Target, UPF0473 protein GTNG_2486 from Geobacillus thermodenitrificans: MEHGDRHITVVDEQGNEQLCEILFTFESDDFGKSYVFYYPVSAEAEDEDGETEVHVSAFIPGDENEEGELLPIETEEEWDMIEEVWNTFCAEQEEGEE

Starting antibody Fv, numbered sequentially along each chain: VH: QVQLVQSGAEVKKPGSSVKVSCKASGGTFSNTAISWVRQAPGQGLEYLGYIWLSSGTARYNQKFKGRVTITADKSTSTAYMELSSLRSEDTAVYYCARGSNDSLNFFSFKYWGQGTMVTVSS VL: DVVMTQSPLSLPVTLGQPASISCRSSQSLLNSSGNNLLYWFQQRPGQSPRRLIYKASNRSSGVPDRFSGSGSGTDFTLKISRVEAEDVGVYYCMQSLERLVTFGQGTKLEIK

Predicted complex (target, then binder):
Amino acid sequence: MEHGDRHITVVDEQGNEQLCEILFTFESDDFGKSYVFYYPVSAEAEDEDGETEVHVSAFIPGDENEEGELLPIETEEEWDMIEEVWNTFCAEQEEGEE
Amino acid sequence: QVQLVQSGAEVKKPGSSVKVSCKASGGTFSNTAISWVRQAPGQGLEYLGYIWLSSGTARYNQKFKGRVTITADKSTSTAYMELSSLRSEDTAVYYCARGSNDSLNFFSFKYWGQGTMVTVSS
Amino acid sequence: DVVMTQSPLSLPVTLGQPASISCRSSQSLLNSSGNNLLYWFQQRPGQSPRRLIYKASNRSSGVPDRFSGSGSGTDFTLKISRVEAEDVGVYYCMQSLERLVTFGQGTKLEIK
């Protein structure tokens, strides 16, 4: 039961569909939203250095379909929280891998 | 691969305005920030402010608040910096810069534009 | 505002010798996750800045291993183990603990 158990299809600003793998989701009572961290699974989504960008979007919980109602991140306070959550996730992954 | 391409050099008179564009190619989804930095001849780097492309929300270095406006057009992946009431001291190379999203490092400035020379002279 | 102070401001170095640049911040750059939000940039004559080091000690892709960053909290160092002719330029430290980032004054590295 490795990563890749959940995927979403995300439409970019050019209208192209891209299959993405969900890393995790997070609920915030303070903002009344949930957030999804994901990355595209295509090899073409990597830059020259082989690095794939991680993306984050908000959504409203309760939709059992794909995360089709992805919402923009709207405030500096939201971004502050998102960065803290991401940094915590990364620290836990380094301690817990293997 | 991400590239930031800026508009060409400008020569302006004191009291006028300049608007510099920065087009991102090799694009990402909209959740990133574009920053603006300037460098007067022979001087160091000076930060102007940034904009989140997702919301269009911008923040400015207080030194420039009231004279600088940063905007973006998400559909063309282009950010703009406008500086008004130009003075000779505003003569500088103006850069746009962007972090990478590969650890949500939005302000790590992995990517820089080629720079736009703005000359303010009578 | 977080103030960034570099020393020296001018650094003449003999080819092949080591170089060291200091950067101090007016407040700790450690975030709640234990990362130092300190970055080093190189600007060669006539070029845009290029990121060398992120989060105090991580080399950006494509940066030679003769460059290294160290330090924590308020005191940081960029080292070049063997200076080469291509290293001529101005080096800046930068903090992003606050999103309105600030730069050090720059250190001009020259071959003497």

All structures and binding effects here were predicted rather than measured, so experiments might show otherwise.

## Variant 1: CDR-H3

Heavy-chain S100→R was predicted to be a probably neutral change and was not kept. The serine had only grazed target E53, whereas arginine formed salt bridges with target D47 and E51. Heavy-chain N31 meanwhile lost its contacts with target V56 and W79, which may have offset the favorable charge pairing.

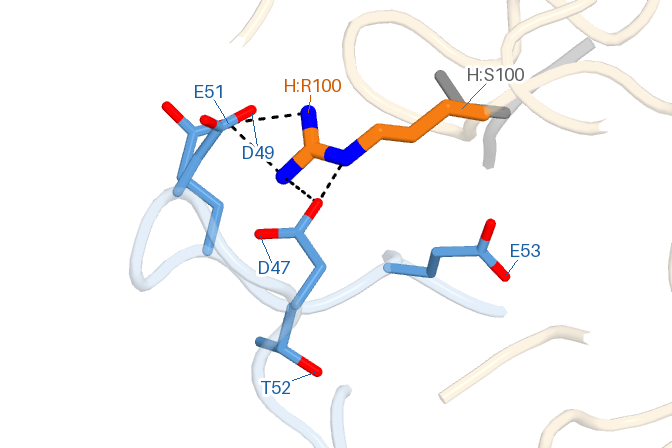
Heavy-chain S100→R near target D47, E51 and E53, with the old side chain gray, the new one orange and target residues blue. In every panel, a dashed line is a polar contact in that particular model; the discussion ignores those that don't recur across predictions.

## Variant 2: CDR-H3

The heavy-chain L104→M variant's predicted affinity was maintained. Leucine had rested against target F37, V54 and W86, and methionine kept those contacts while also reaching V56. Either hydrophobic side chain seemed to suit this patch, and leucine stayed.

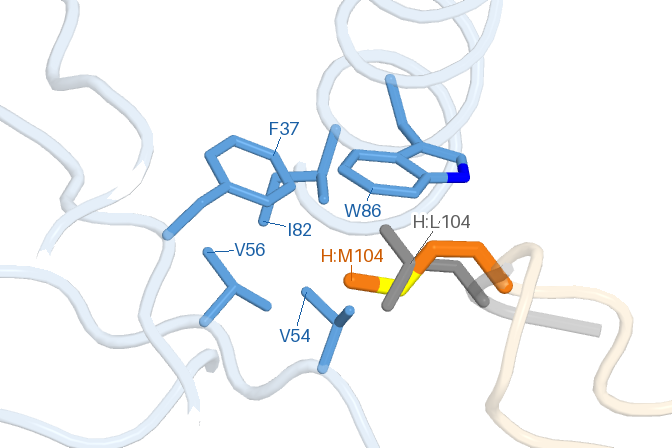
Heavy-chain L104→M with target F37, V54, V56 and W86.

## Variant 3: CDR-H2

Modelling suggested that heavy-chain S54→D greatly enhanced recognition of the target. The serine's hydrogen bond to the backbone of target I73 gave way to aspartate packing against target P72, and heavy-chain S55 lost contact with target E74. These changes did not explain so large a gain. The variant became the working design.

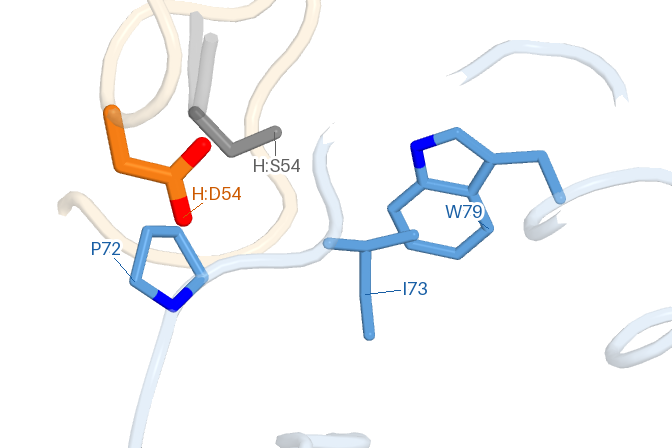
Heavy-chain S54→D beside target P72 and I73.

## Variant 4: CDR-H1 and CDR-H2

For heavy-chain T32→Y with W52→R, computed affinity showed a slight improvement over the working design. Tyrosine hydrogen-bonded to target E13, where threonine had made no lasting contact. Arginine replaced tryptophan's hydrogen bond to target E76 with a salt bridge and still lay against target W79.

Nearby, heavy-chain T28 gained contacts with target E13 and Q18, while heavy-chain N31 lost those with target V56 and W79. This comparison could not divide the credit, and both mutations were carried forward.

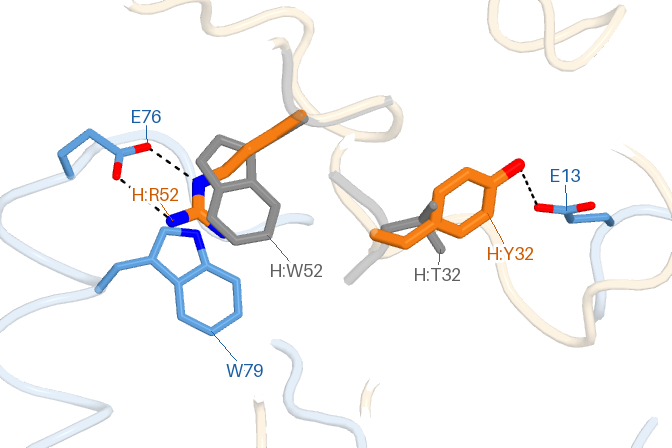
Heavy-chain T32→Y and W52→R with target E13, E76 and W79.

## Variant 5: CDR-H3

With heavy-chain D102→V in place, the antibody was expected to bind more loosely. Valine removed a negative charge close to target E51 and added contact with target W86, both seemingly helpful. However, heavy-chain T28 and Y32 lost their hydrogen bonds to target E13, possibly outweighing the local benefit. Aspartate was retained.

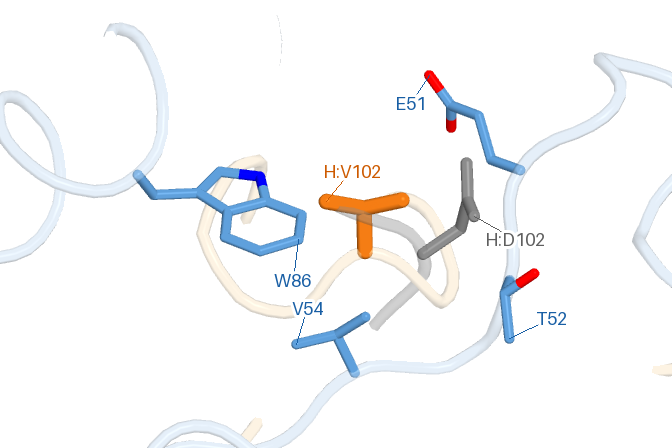
Heavy-chain D102→V near target E51 and W86.

## Variant 6: CDR-H3

Heavy-chain K110→W was probably neutral for binding, according to the prediction. Lysine's salt bridges to target D47 and D49 were exchanged for a hydrogen bond and packing with E48. Heavy-chain S103 also gained hydrogen bonds to the target backbone at V54 and H55, perhaps compensating. Lysine stayed.

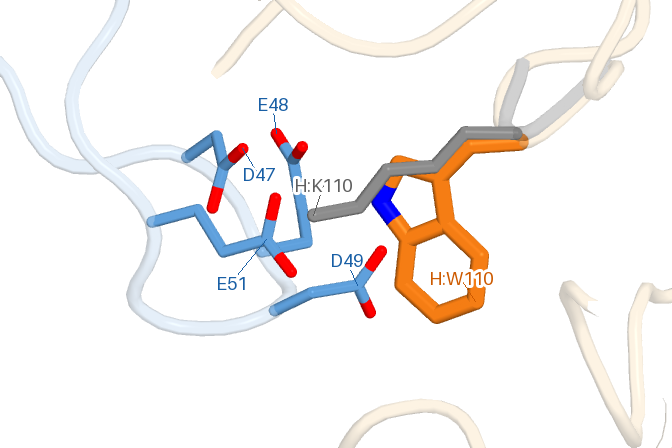
Heavy-chain K110→W with target D47, E48 and D49.

## Variant 7: CDR-H2 and CDR-H3

Predicted affinity for the variant combining heavy-chain R52→H and S100→F decreased. Histidine contacted target W79 but gave up the salt bridge to E76. Phenylalanine lay against target D47, E51, T52 and E53, a largely acidic stretch that serine had scarcely reached. The lost charge pair or the nonpolar ring among carboxylates could have been responsible, and neither mutation was kept.

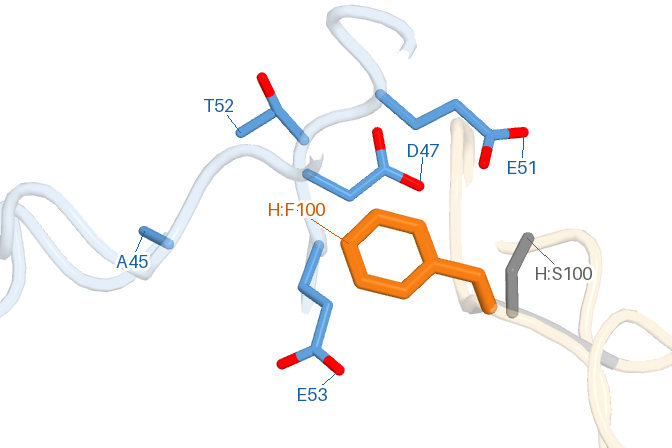
Heavy-chain S100→F with target D47, E51, T52 and E53.

## Variant 8: CDR-H2

The model indicated that heavy-chain R52→Y hindered recognition of the target. Tyrosine preserved packing against target W79 but lost arginine's salt bridge and packing with E76. An uncharged ring apparently did only part of this position's job, so arginine remained.

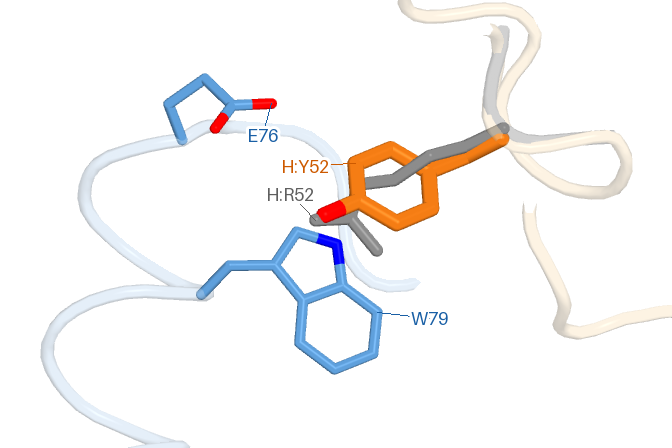
Heavy-chain R52→Y beside target E76 and W79.

## Variant 9: CDR-H1 and CDR-H3

For heavy-chain Y32→N with S103→Y, computed affinity declined from the working design. The shorter asparagine lost the hydrogen bond to target E13, while the new tyrosine added target V54 to serine's contact with W86. Neighboring CDR-H1 contacts also rearranged around target H55. Neither mutation could be blamed alone, and both were dropped.

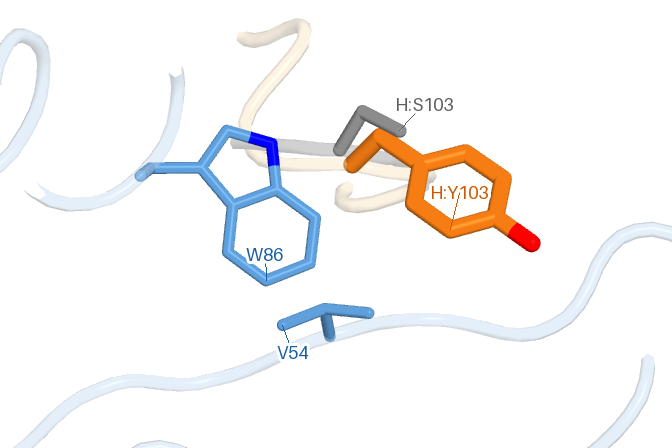
Heavy-chain S103→Y with target V54 and W86.

## Variant 10: CDR-L1

Once light-chain S33→A was introduced, the antibody was predicted to bind as before. Alanine sat against target N87 just as serine had, suggesting that the hydroxyl contributed little here. The working design was unchanged.

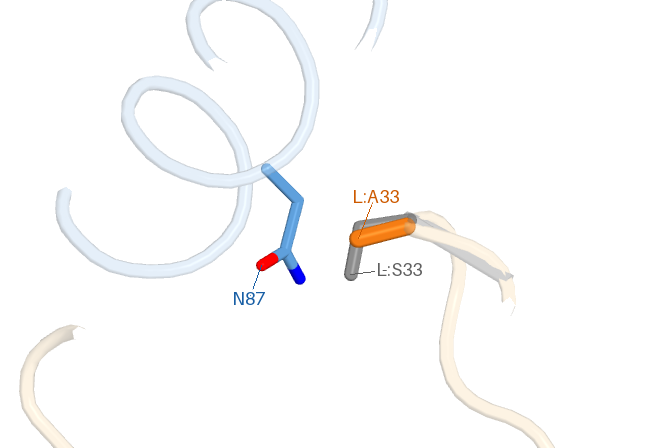
Light-chain S33→A beside target N87.

## Variant 11: CDR-H2

Heavy-chain R52→F gave what was probably a far worse binder, as modelled, and was discarded. Phenylalanine kept contact with target W79 but offered no charge or hydrogen-bond donor to E76. Heavy-chain Y50 also lost its hydrogen bond to that glutamate, which may explain why the penalty exceeded that of tyrosine at position 52.

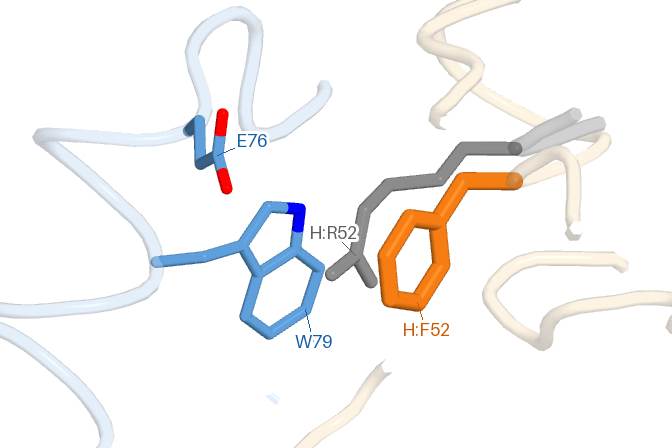
Heavy-chain R52→F with target E76 and W79.

## Variant 12: CDR-H2 and CDR-L2

The variant pairing heavy-chain R59→N with light-chain S60→K maintained its predicted affinity. Asparagine gave up most of arginine's contact with target E76. Lysine packed against target D49, which serine had only brushed, and formed a salt bridge with target E51. Gain and loss may have cancelled, and neither mutation went forward.

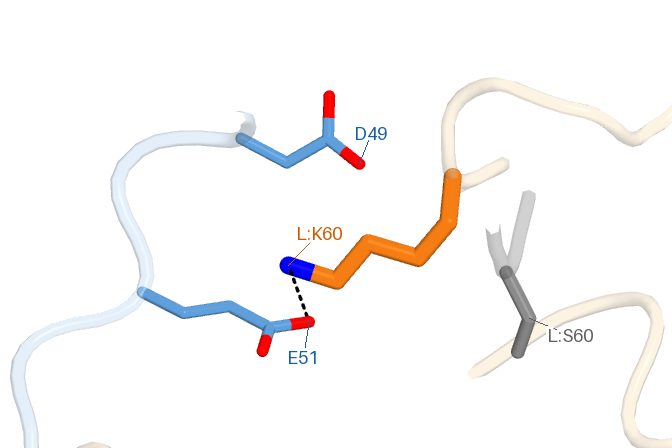
Light-chain S60→K near target D49 and E51.

## Variant 13: CDR-L1

Modelling suggested that light-chain S33→Q had little effect on recognition. The longer glutamine kept contact with target N87 and extended to C90, while heavy-chain Y32 lost its hydrogen bond to target E13. As with alanine, the position appeared tolerant, and serine stayed.

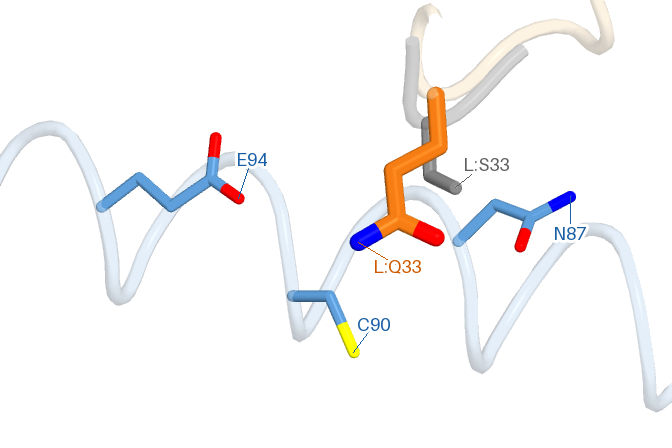
Light-chain S33→Q with target N87 and C90.

## Variant 14: CDR-H1

For heavy-chain F29→L, computed affinity showed no real departure from the working design. Leucine retained phenylalanine's contacts with target V10, D12, Q18 and H55, lost V11, C20 and Y38, and gained P40. A smaller hydrophobic side chain seemed sufficient but brought no advantage, so phenylalanine remained.

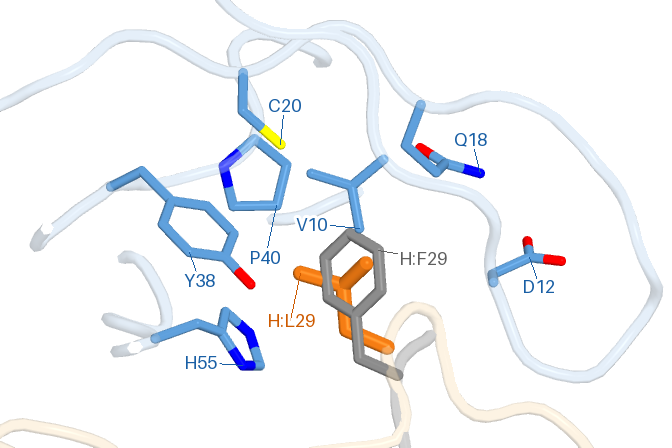
Heavy-chain F29→L among target V10, Q18, P40 and H55.

## Variant 15: CDR-H2

With heavy-chain T57→H, the antibody was expected to bind about as tightly as before. Threonine's hydrogen bond to the backbone of target E74 was replaced by histidine packing against target E76. The trade appeared even, and the mutation was not kept.

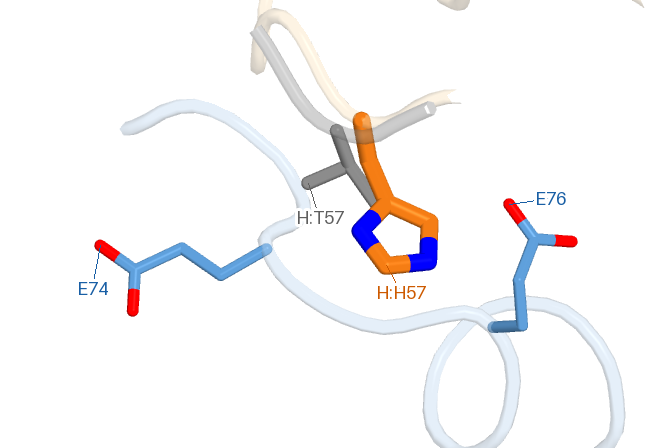
Heavy-chain T57→H near target E74 and E76.

## Variant 16: CDR-H3

Heavy-chain S103→F was predicted to give a probably better binder. Serine had packed only against target W86. Phenylalanine reached target F37, V54, V56, W79, I82, E83 and W86, and its backbone hydrogen-bonded to that of V54. Burying a ring in this mostly hydrophobic pocket between strands and helix likely drove the gain, although heavy-chain F29 lost some packing. The mutation joined the working design.

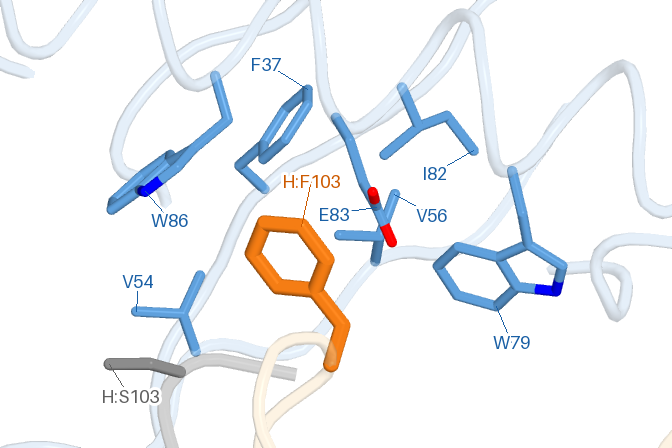
Heavy-chain S103→F among target F37, V54, V56, W79, I82 and W86, with the old binder laid onto the new pose.

## Variant 17: CDR-H2

The heavy-chain R52→W variant's predicted affinity decreased. Restoring the original tryptophan preserved packing against target W79 but reduced the salt bridge with E76 to a hydrogen bond. This reversion separated position 52 from heavy-chain T32→Y and supported a benefit from arginine itself, plausibly through its charge. Arginine was retained.

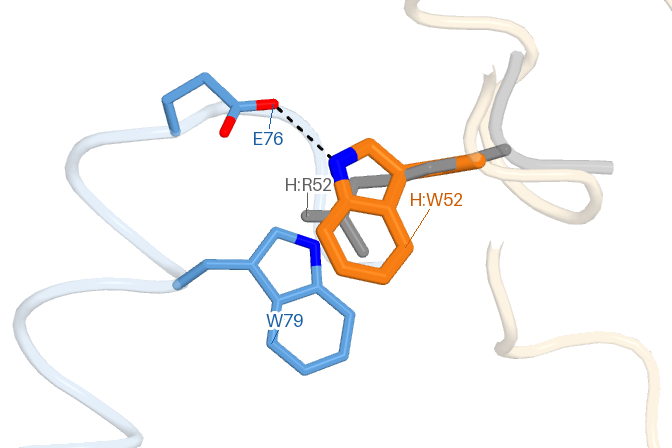
Heavy-chain R52→W beside target E76 and W79.

## Variant 18: CDR-H2

The model indicated that heavy-chain S55→A left recognition essentially unaffected. Both side chains rested against target P72, a contact that apparently needed no hydroxyl. Heavy-chain D102 lost a hydrogen bond to the backbone of target V54 without evident cost. Serine stayed.

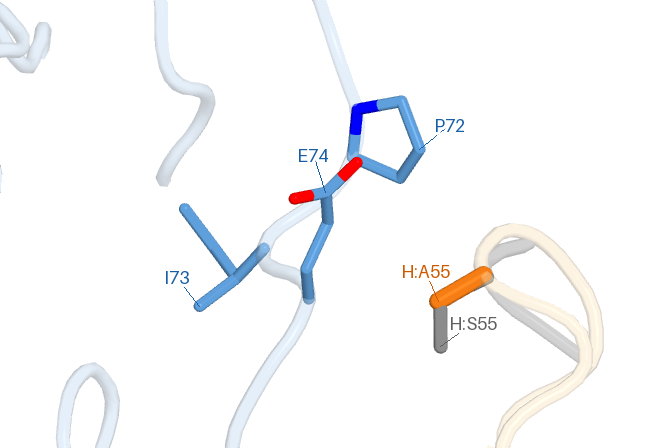
Heavy-chain S55→A near target P72, I73 and E74.

## The final design and what the predictions favored

The best design overall carried heavy-chain T32→Y, W52→R, S54→D and S103→F: VH: QVQLVQSGAEVKKPGSSVKVSCKASGGTFSNYAISWVRQAPGQGLEYLGYIRLDSGTARYNQKFKGRVTITADKSTSTAYMELSSLRSEDTAVYYCARGSNDFLNFFSFKYWGQGTMVTVSS VL: DVVMTQSPLSLPVTLGQPASISCRSSQSLLNSSGNNLLYWFQQRPGQSPRRLIYKASNRSSGVPDRFSGSGSGTDFTLKISRVEAEDVGVYYCMQSLERLVTFGQGTKLEIK

It was predicted to bind far better than the starting antibody, and its interface was modelled with confidence.

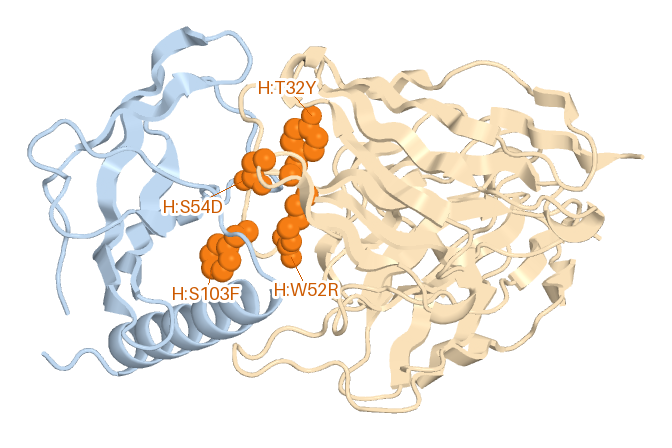
The final complex, with the target pale blue, the binder pale orange and side chains that differ from the start as orange spheres.

The predictions favored hydrophobic packing in the target's pocket, supported by positive charge at its acidic helix. Heavy-chain 103 did best as phenylalanine, nestled among target F37, V54, V56, W79, I82 and W86, with heavy-chain L104 and F106 against the tryptophans. Tyrosine at 103 appeared only in a losing pair, so its own effect remained unresolved. Heavy-chain 52 favored arginine, which engaged both target E76 and W79. Light-chain R99 formed salt bridges with target E76, D80 and E83, but was never varied.

Aspartate at heavy-chain 54, beside target P72, gave the largest predicted gain, for unclear reasons. CDR-H1 met target E13 through heavy-chain T28 and Y32, although the tyrosine's benefit was never isolated, and heavy-chain 29 accepted either phenylalanine or leucine.

The predictions argued against aromatic replacements at heavy-chain 52 and valine at heavy-chain 102. Extra salt bridges to the target's acidic loop around D47 and E51 brought no net gain. Heavy-chain 55, 57, 104 and 110 and light-chain 33 tolerated the mutations tried, without improving predicted binding.